Q: An exposed leucine sits on one strand of the target, a Roadblock/LAMTOR2 domain-containing protein from Endopterygota. What sequences do we start from?

A: The target: MTDDVKRFFHNIRKRVAGLNCIIITDRDGVPLMKVGDDKSLGMIMKPSFHTTFTMATEQSNKLGLGRNRNIISIYTGYQVVQMNKLPLLVTFIGTESCNIGHILALDQQIEMVLDEVKVAVTET

The starting nanobody: QVQLQESGGGLVQPGGSLRLSCAASGTPLSSPFVGWYRQAPGKERELVASIIGRRSIDYAESVEGRFTISRDNVKNTLYLQMNSLKPEDTAMYYCRDVYRNSWGQGTQVTVSS

Folding the sequences together gives this model.
């Protein structure tokens, strides 16, 4: 039981090709947990990095297509996937060759693990 | 709304210890996502330690091995045991309940000769 959420994300980071780190934050970008090597990616520890996702999601929700579930940003040297698992945000940062499709395939497993955590500690 | 109140801060010499407490009123602090954060003057608020679920704990590298986060669900209290304190640990310390989006008002920790 100890560290089962951290272990779950640690295994994802190791299994997904090109994935450098995973950051779990609240809706305001305040960090709760990180997995992987983030020393060269100091920007991901800043709340402003994560709140940009929140702002983009809010604008995306105005397009009439329903609620945005993920934002994928592809840069020259990095790929970023940010998943809405409110009250948490889950951010994946990988190299340009990171297997984003693998990350997206884990969406439901991630949701199940986080939902199970909520139930396990909720009383009455 | 949940009201969080920190206590246990103060002035301490380098190498000393303090234990911070965070108590909740209104609703139990058995939240699945809780943590301690700190903010030094002129710096951004940073994560010190967190608990996700019952037992998944994360620490900032700068405090690992020296600080211990724990929770007493009977007393509805979140703790931060701080050992081997350094001047760099000087900051306002806040507890947070992420699930309810609540912050405490903070307690000052000053490590100085």
């Amino acid at each position: 039981m100890t560290d089962d959420v951290k272990r779950f994300f640690h295994n994802i980071r190791k299994r997904v090709a090109g994935l450098n780190c995973i950051i779990i934050t609240d809706r305001d970008g305040v960090p709760l947990m990180k997995v992987g090597d983030d020393k060269s990616l100091g920007m991901i520890m800043k709340p402003s990095f994560h709140t940009t996702f929140t702002m983009a999601t809010e604008q995306s929700n105005k397009l009439g297509l329903g609620r945005n579930r993920n934002i994928i940003s592809i840069y020259t040297g990095y790929q970023v996937v940010q998943m809405n698992k409110l009250p948490l945000l889950v951010t994946f940062i990988g190299t340009e060759s990171c297997n984003i499709g693998h990350i997206l395939a884990l969406d439901q497993q991630i949701e199940m693990v986080l939902d199970e955590v909520k139930v396990a500690v909720t009383e009455t | 709304q949940v009201q969080l109140q920190e206590s246990g801060g103060g002035l301490v010499q380098p190498g000393g210890s303090l234990r911070l407490s965070c108590a909740a009123s209104g609703t139990p602090l058995s939240s699945p996502f809780v943590g301690w954060y700190r903010q030094a003057p002129g710096k951004e608020r940073e994560l010190v330690a967190s608990i996700i679920g019952r037992r998944s704990i994360d620490y900032a590298e700068s405090v690992e091995g020296r600080f211990t986060i724990s929770r007493d669900n009977v007393k509805n209290t979140l703790y931060l045991q701080m050992n081997s304190l350094k001047p760099e640990d000087t900051a306002m310390y806040y507890c947070r309940d992420v699930y309810r989006n609540s912050w405490g008002q903070g307690t000052q920790v000053t490590v100085s000769s």

Numbering runs sequentially along each chain, not by an antibody scheme. All structures and outcomes here are predicted, not measured. That leucine, target L32, meets binder L47, S50 and V98. Nearby lie a helix carrying target V117, K118 and V121, and the target's N-terminal stretch.

Q: Would swapping the starting binder for the F33M, R55W, S56T, Y99R mutant improve our hit?

A: No, a large setback is predicted. Binder F33 and Y99 cover target P87 and K118, R55 touches target M1, and S56 hydrogen-bonds to the backbone of target D4 and V5. The mutant has no reliable placement, so no single mutation can be blamed.

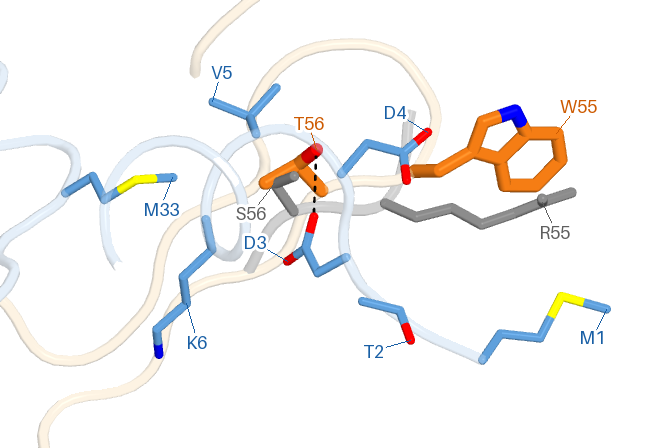
S56T and R55W near target M1, D4 and V5, with old side chains gray, new ones orange and target residues blue. Only one of the repeated predictions is pictured each time, with dashes for its possible hydrogen bonds; the text goes by what most predictions agree on, which may be fewer bonds.

Q: Suppose S31I, P32F, I52L and R55G were present. Would this be a poorer binder?

A: Yes, a far poorer one is expected, with no trustworthy pose. Binder P32 nestles against target V117, K118 and V121, and I52 against target V5 and M33. Phenylalanine may be too big for the first spot.

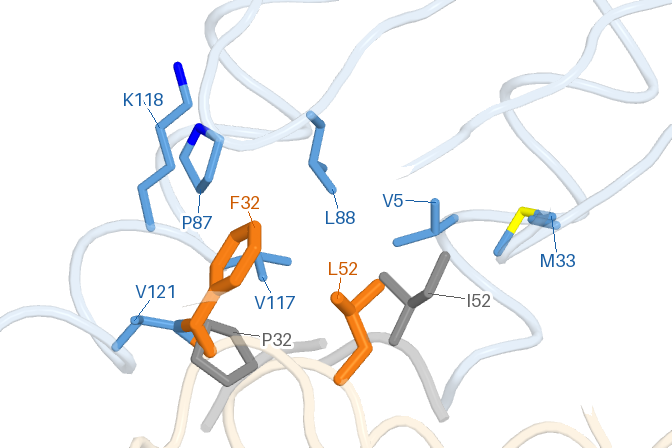
P32F and I52L near target V5, M33, V117 and V121.

Q: Do S30K, R55Y, S56K and V98F make the association less stable?

A: Yes, much less stable in the prediction, and the pose is uncertain. Large side chains might crowd binder S56's backbone bonds, or V98's seat against target D26 and L32.

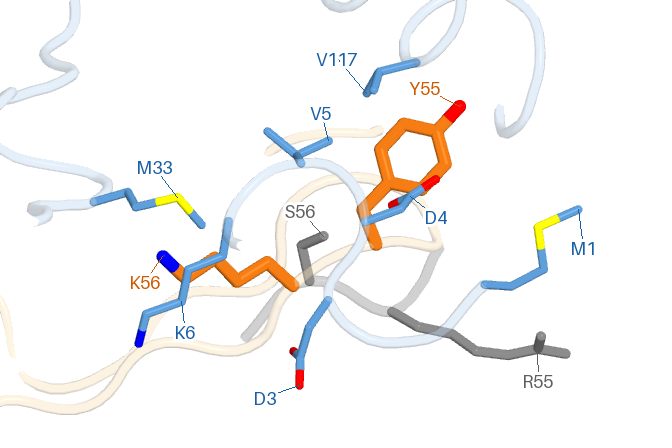
S56K and R55Y laid onto the earlier pose, near target M1, D4 and V5.

Q: Would P32F, R55G and R100D be an improvement?

A: No, a large computed setback, again without a dependable pose. Binder R100 has no steady contact to lose, so suspicion falls on the recurring P32F and R55G.

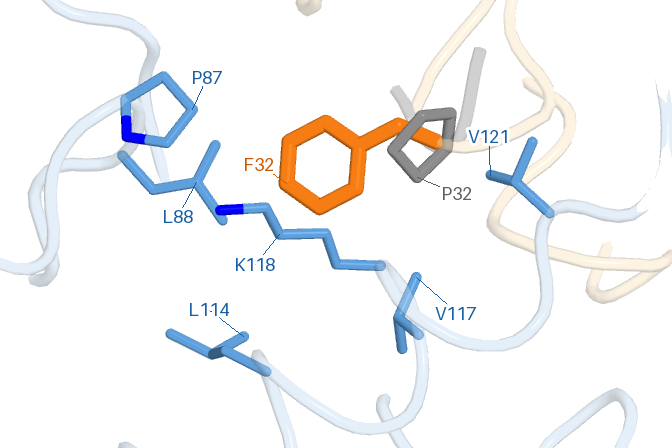
P32F beside target V117, K118 and V121.

Q: With S31D, R54L and D58P, is the binder poorer?

A: Yes, far poorer by prediction, with no clear placement. Binder S31 and R54 only graze the helix, but D58 forms a salt bridge with target K6 and bonds to target K34's backbone. Proline's side chain can do neither.

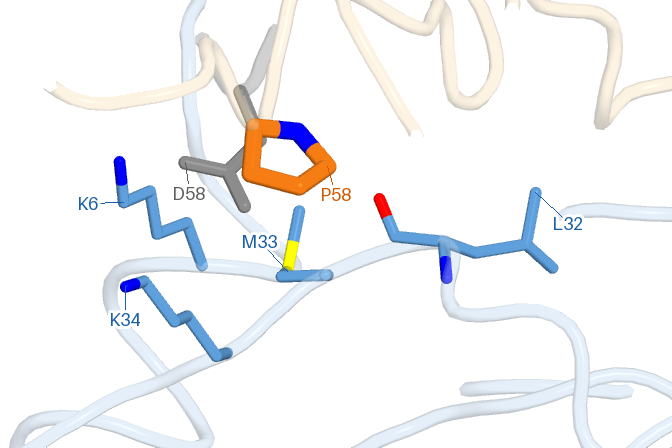
D58P laid onto the earlier pose, near target K6, M33 and K34.

Q: Do S50T and D58N destabilize the association?

A: No, it is predicted to become more stable, and this mutant becomes the incumbent, our best so far. Binder T50 keeps serine's backbone bond and packing with target L32, adding a methyl that may suit that greasy neighbor. N58 stays on target M33 and trades the K6 salt bridge for a hydrogen bond, while binder E44 gains a salt bridge with target K46. The two mutations share the credit.

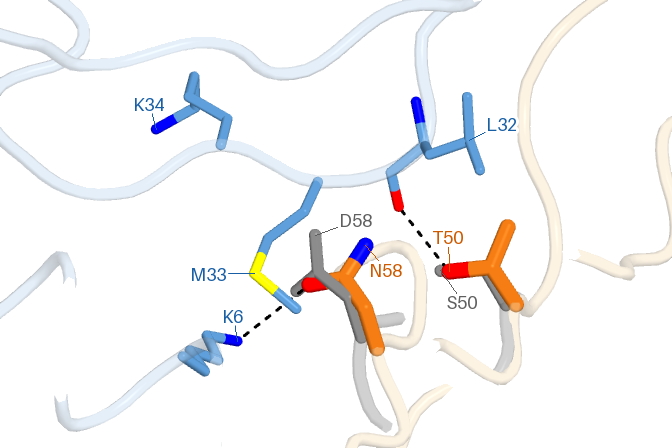
D58N and S50T beside target K6, L32 and M33.

Q: Would swapping the incumbent for S30N, S31N and R55N improve our hit?

A: Yes, a predicted improvement, and all three carry forward. Binder positions 30 and 31 still only brush the helix, and position 55 gives up a bond to target M1's backbone to graze target D3. The gain may be indirect, as binder R54 now bonds to target A120's backbone and R96 pairs with target D28.

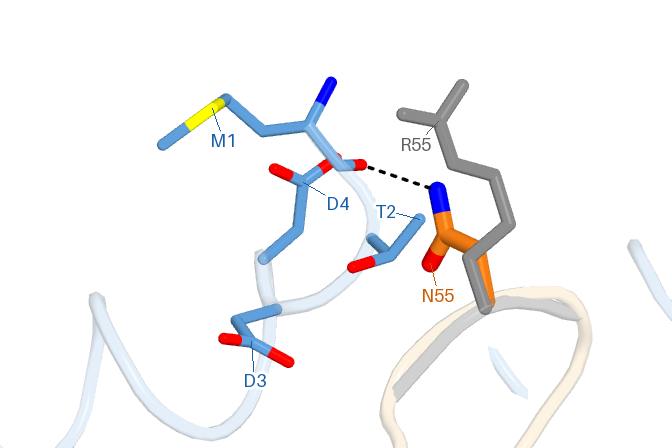
R55N near target M1 and D3.

Q: Suppose L29Q, N30S, P32A and Y99L were present. A poorer binder?

A: No, a better one is expected, and it becomes the incumbent. The restored binder S30 bonds to target K118's backbone and rests on T122. A32 lies against target V117 and V121, where proline touched K118 and V121. L99 reaches target K118 as well as P87, while Q29 makes no steady contact. Smaller side chains plausibly let the loops settle against the helix.

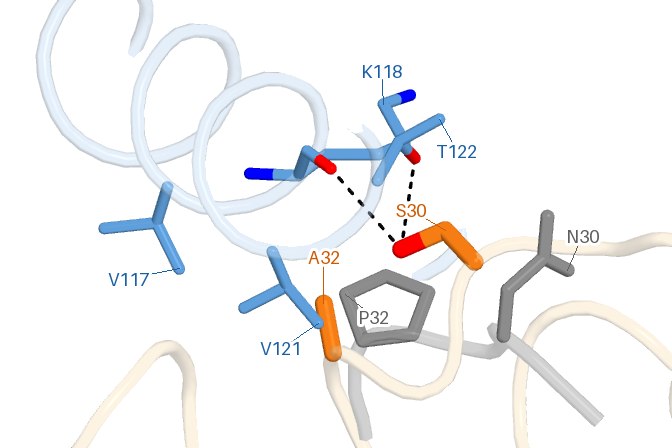
P32A and N30S against target V117, K118, V121 and T122.

Q: Do S30K, N55G and I57G make the association less stable?

A: Yes, modelled stability falls, so the incumbent stays. Binder K30 keeps target T122 but loses the K118 bond. G57 lets go of target K6, and S56 loses its bonds to target V5 and K6. Two new glycines may leave CDR2 too flexible.

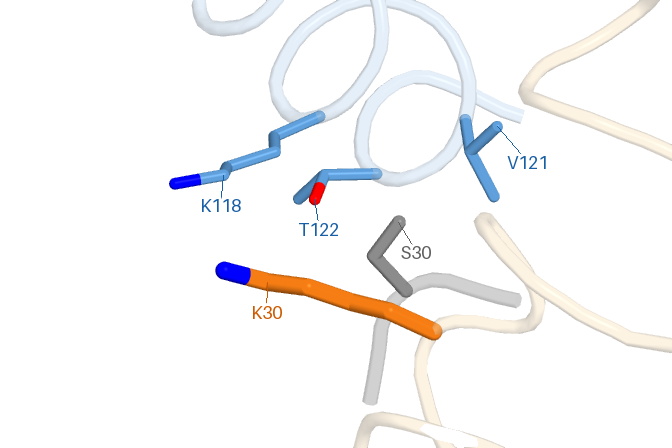
S30K beside target K118, V121 and T122.

Q: Would R54H, N55D and S56D improve our hit?

A: No, a large setback is predicted, with no credible pose. Binder R54 leans on target A120, and S56 holds the target backbone at V5 and K6. Two aspartates near target D3 and D4 may be repelled.

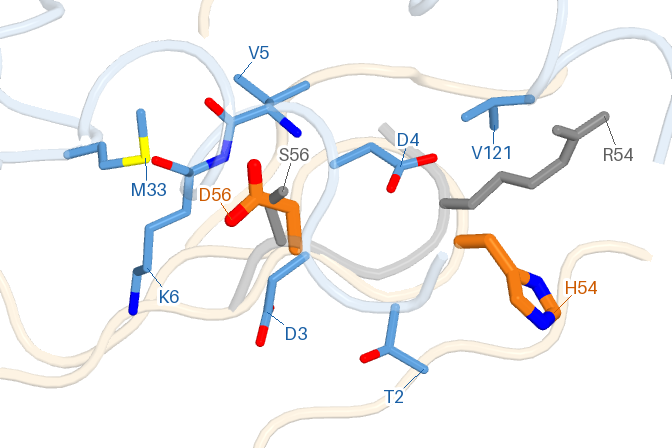
S56D and R54H laid onto the earlier pose, near target D3, D4, V5 and K6.

Q: Would A32Y and F33D make a poorer binder?

A: Yes, a much poorer one is expected, and its placement is unresolved. Binder A32 and F33 cover target L88, V117 and V121, a nonpolar patch that probably disfavors both a bulky ring at 32 and a charge at 33.

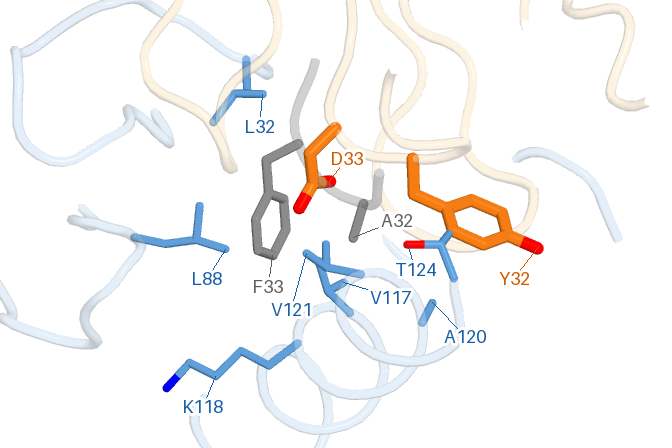
F33D and A32Y near target L88, V117 and V121.

Q: Is the association less stable with F33H, T50S, R96P and L99D?

A: Yes, far less by prediction, with no firm pose. The mutant removes binder R96's salt bridge with target D26 and puts polar groups where F33 and L99 cover target L88 and P87. Either could be costly.

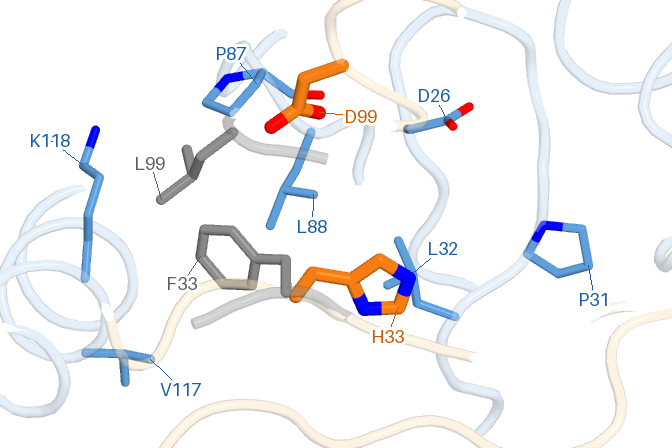
F33H and L99D laid onto the earlier pose, near target P87, L88 and K118.

Q: Would V98L and L99I improve on the incumbent?

A: No, a large predicted setback, without a convincing pose. Binder V98 fits among target D26, L32 and P87, and L99 against target P87 and K118. Both stay hydrophobic, so size and branching seem to matter.

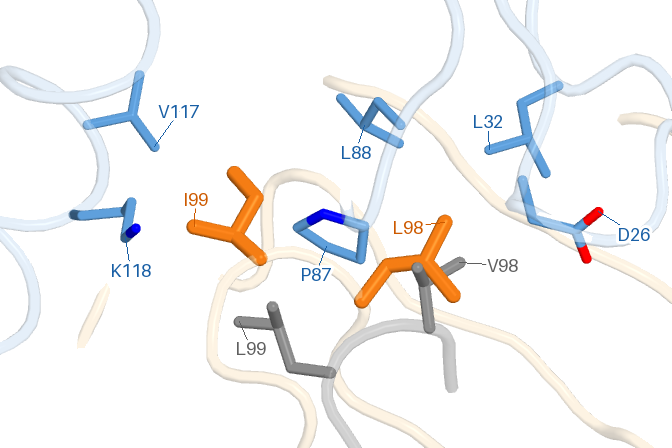
V98L and L99I near target D26, L32, P87 and K118.

Q: Suppose N58L and R96N were present. Is the binder poorer?

A: Yes, far poorer in the prediction. The pose shifts, and binder L58 leaves target K6 and M33 for L32. N96, short and neutral, loses the salt bridge with target D26. Both polar anchors go together, so their shares are unknown.

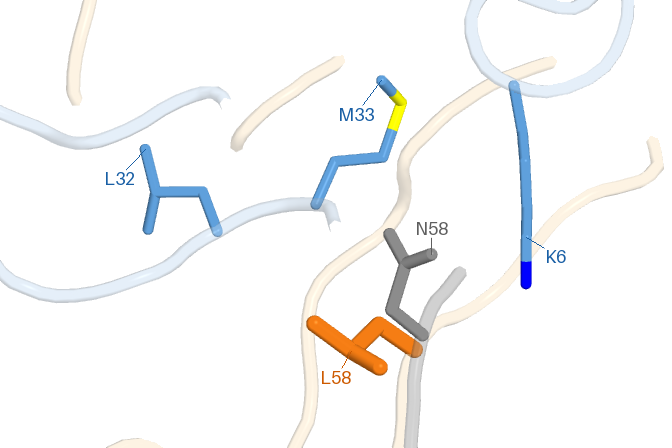
N58L near target K6, L32 and M33.

Q: Do F33V and N58Y make the association less stable?

A: No, computed stability is about the same, and the incumbent stays. Binder V33 touches target L32 instead of L88 and V117. Y58 gives up the bond to target K6 but lies along M33 and K34. New packing, including binder I52 on target V117, may offset the losses.

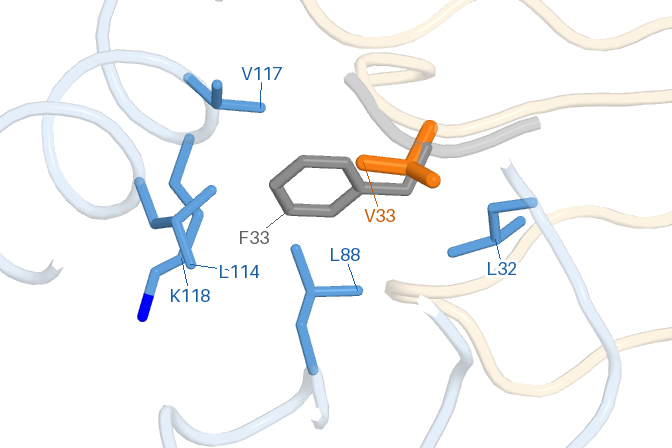
F33V near target L32, L88 and V117.

Q: Would G53F and I57Y improve our hit?

A: No, a large setback is predicted. Where glycine only skimmed the helix, binder F53 contacts target T2, V5, V117 and A120. But Y57 loses the backbone bond to target K6, and binder A32 comes off the helix. The new ring may act as a wedge.

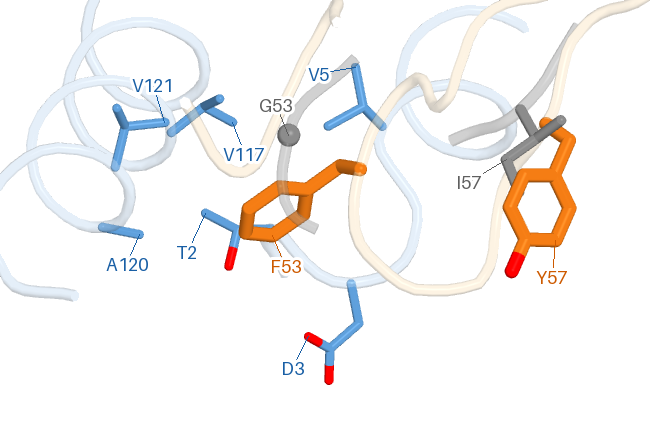
G53F and I57Y near target T2, V5, V117 and A120.

Q: With N58Y and V98I, would the binder be poorer?

A: Yes, a far poorer one is expected. Binder Y58 again lies along target M33 and K34, while I98 keeps target L32 but loses D26 and P87. Since N58Y is tolerated alongside F33V, V98I is the likelier cause, though it is never tried alone.

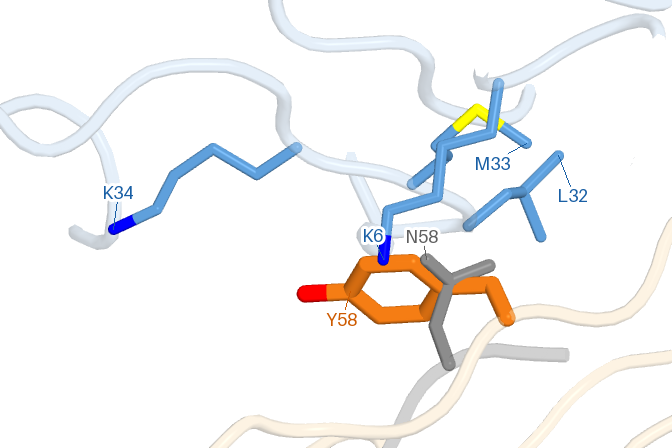
N58Y beside target K6, M33 and K34.

Q: Which design is best overall?

A: The incumbent carrying L29Q, S31N, P32A, S50T, R55N, D58N and Y99L. It is predicted to be far better than the start, with a confidently modelled interface.

Its sequence: QVQLQESGGGLVQPGGSLRLSCAASGTPQSNAFVGWYRQAPGKERELVATIIGRNSINYAESVEGRFTISRDNVKNTLYLQMNSLKPEDTAMYYCRDVLRNSWGQGTQVTVSS

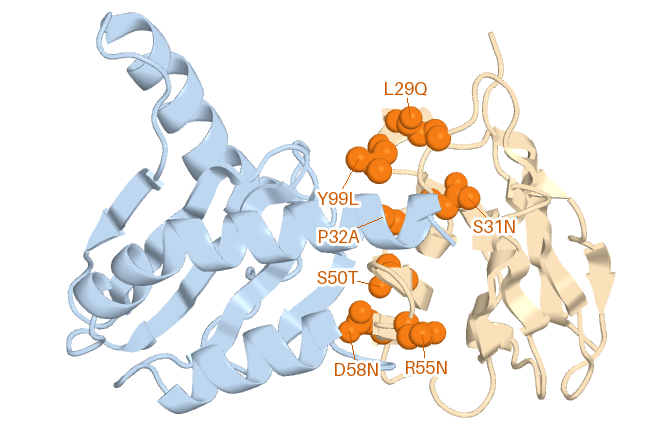
The whole final complex, target pale blue and binder pale orange, with side chains that differ from the start as orange spheres.

Q: What does this target want from a binder?

A: The predictions favor a close, mostly nonpolar fit around target V30, P31 and L32, from binder Y37, L47, T50, V98 and W103. Against the target's helix and its P87 and L88, they favor a small binder residue at 32, a hydrophobe at 33 and leucine at 99, with S30 bonding to the helix backbone. Binder I52 covers target V5 and M33, S56 through N58 hold target V5 and K6, and R96 and E44 pair with target D26 and K46.

Because mutations come in groups, the warnings are inferences. The predictions disfavor aromatics at binder 32 and 53, anything larger than valine at 98, polar groups at 33, added glycines or aspartates in CDR2, and replacing S56 or R96.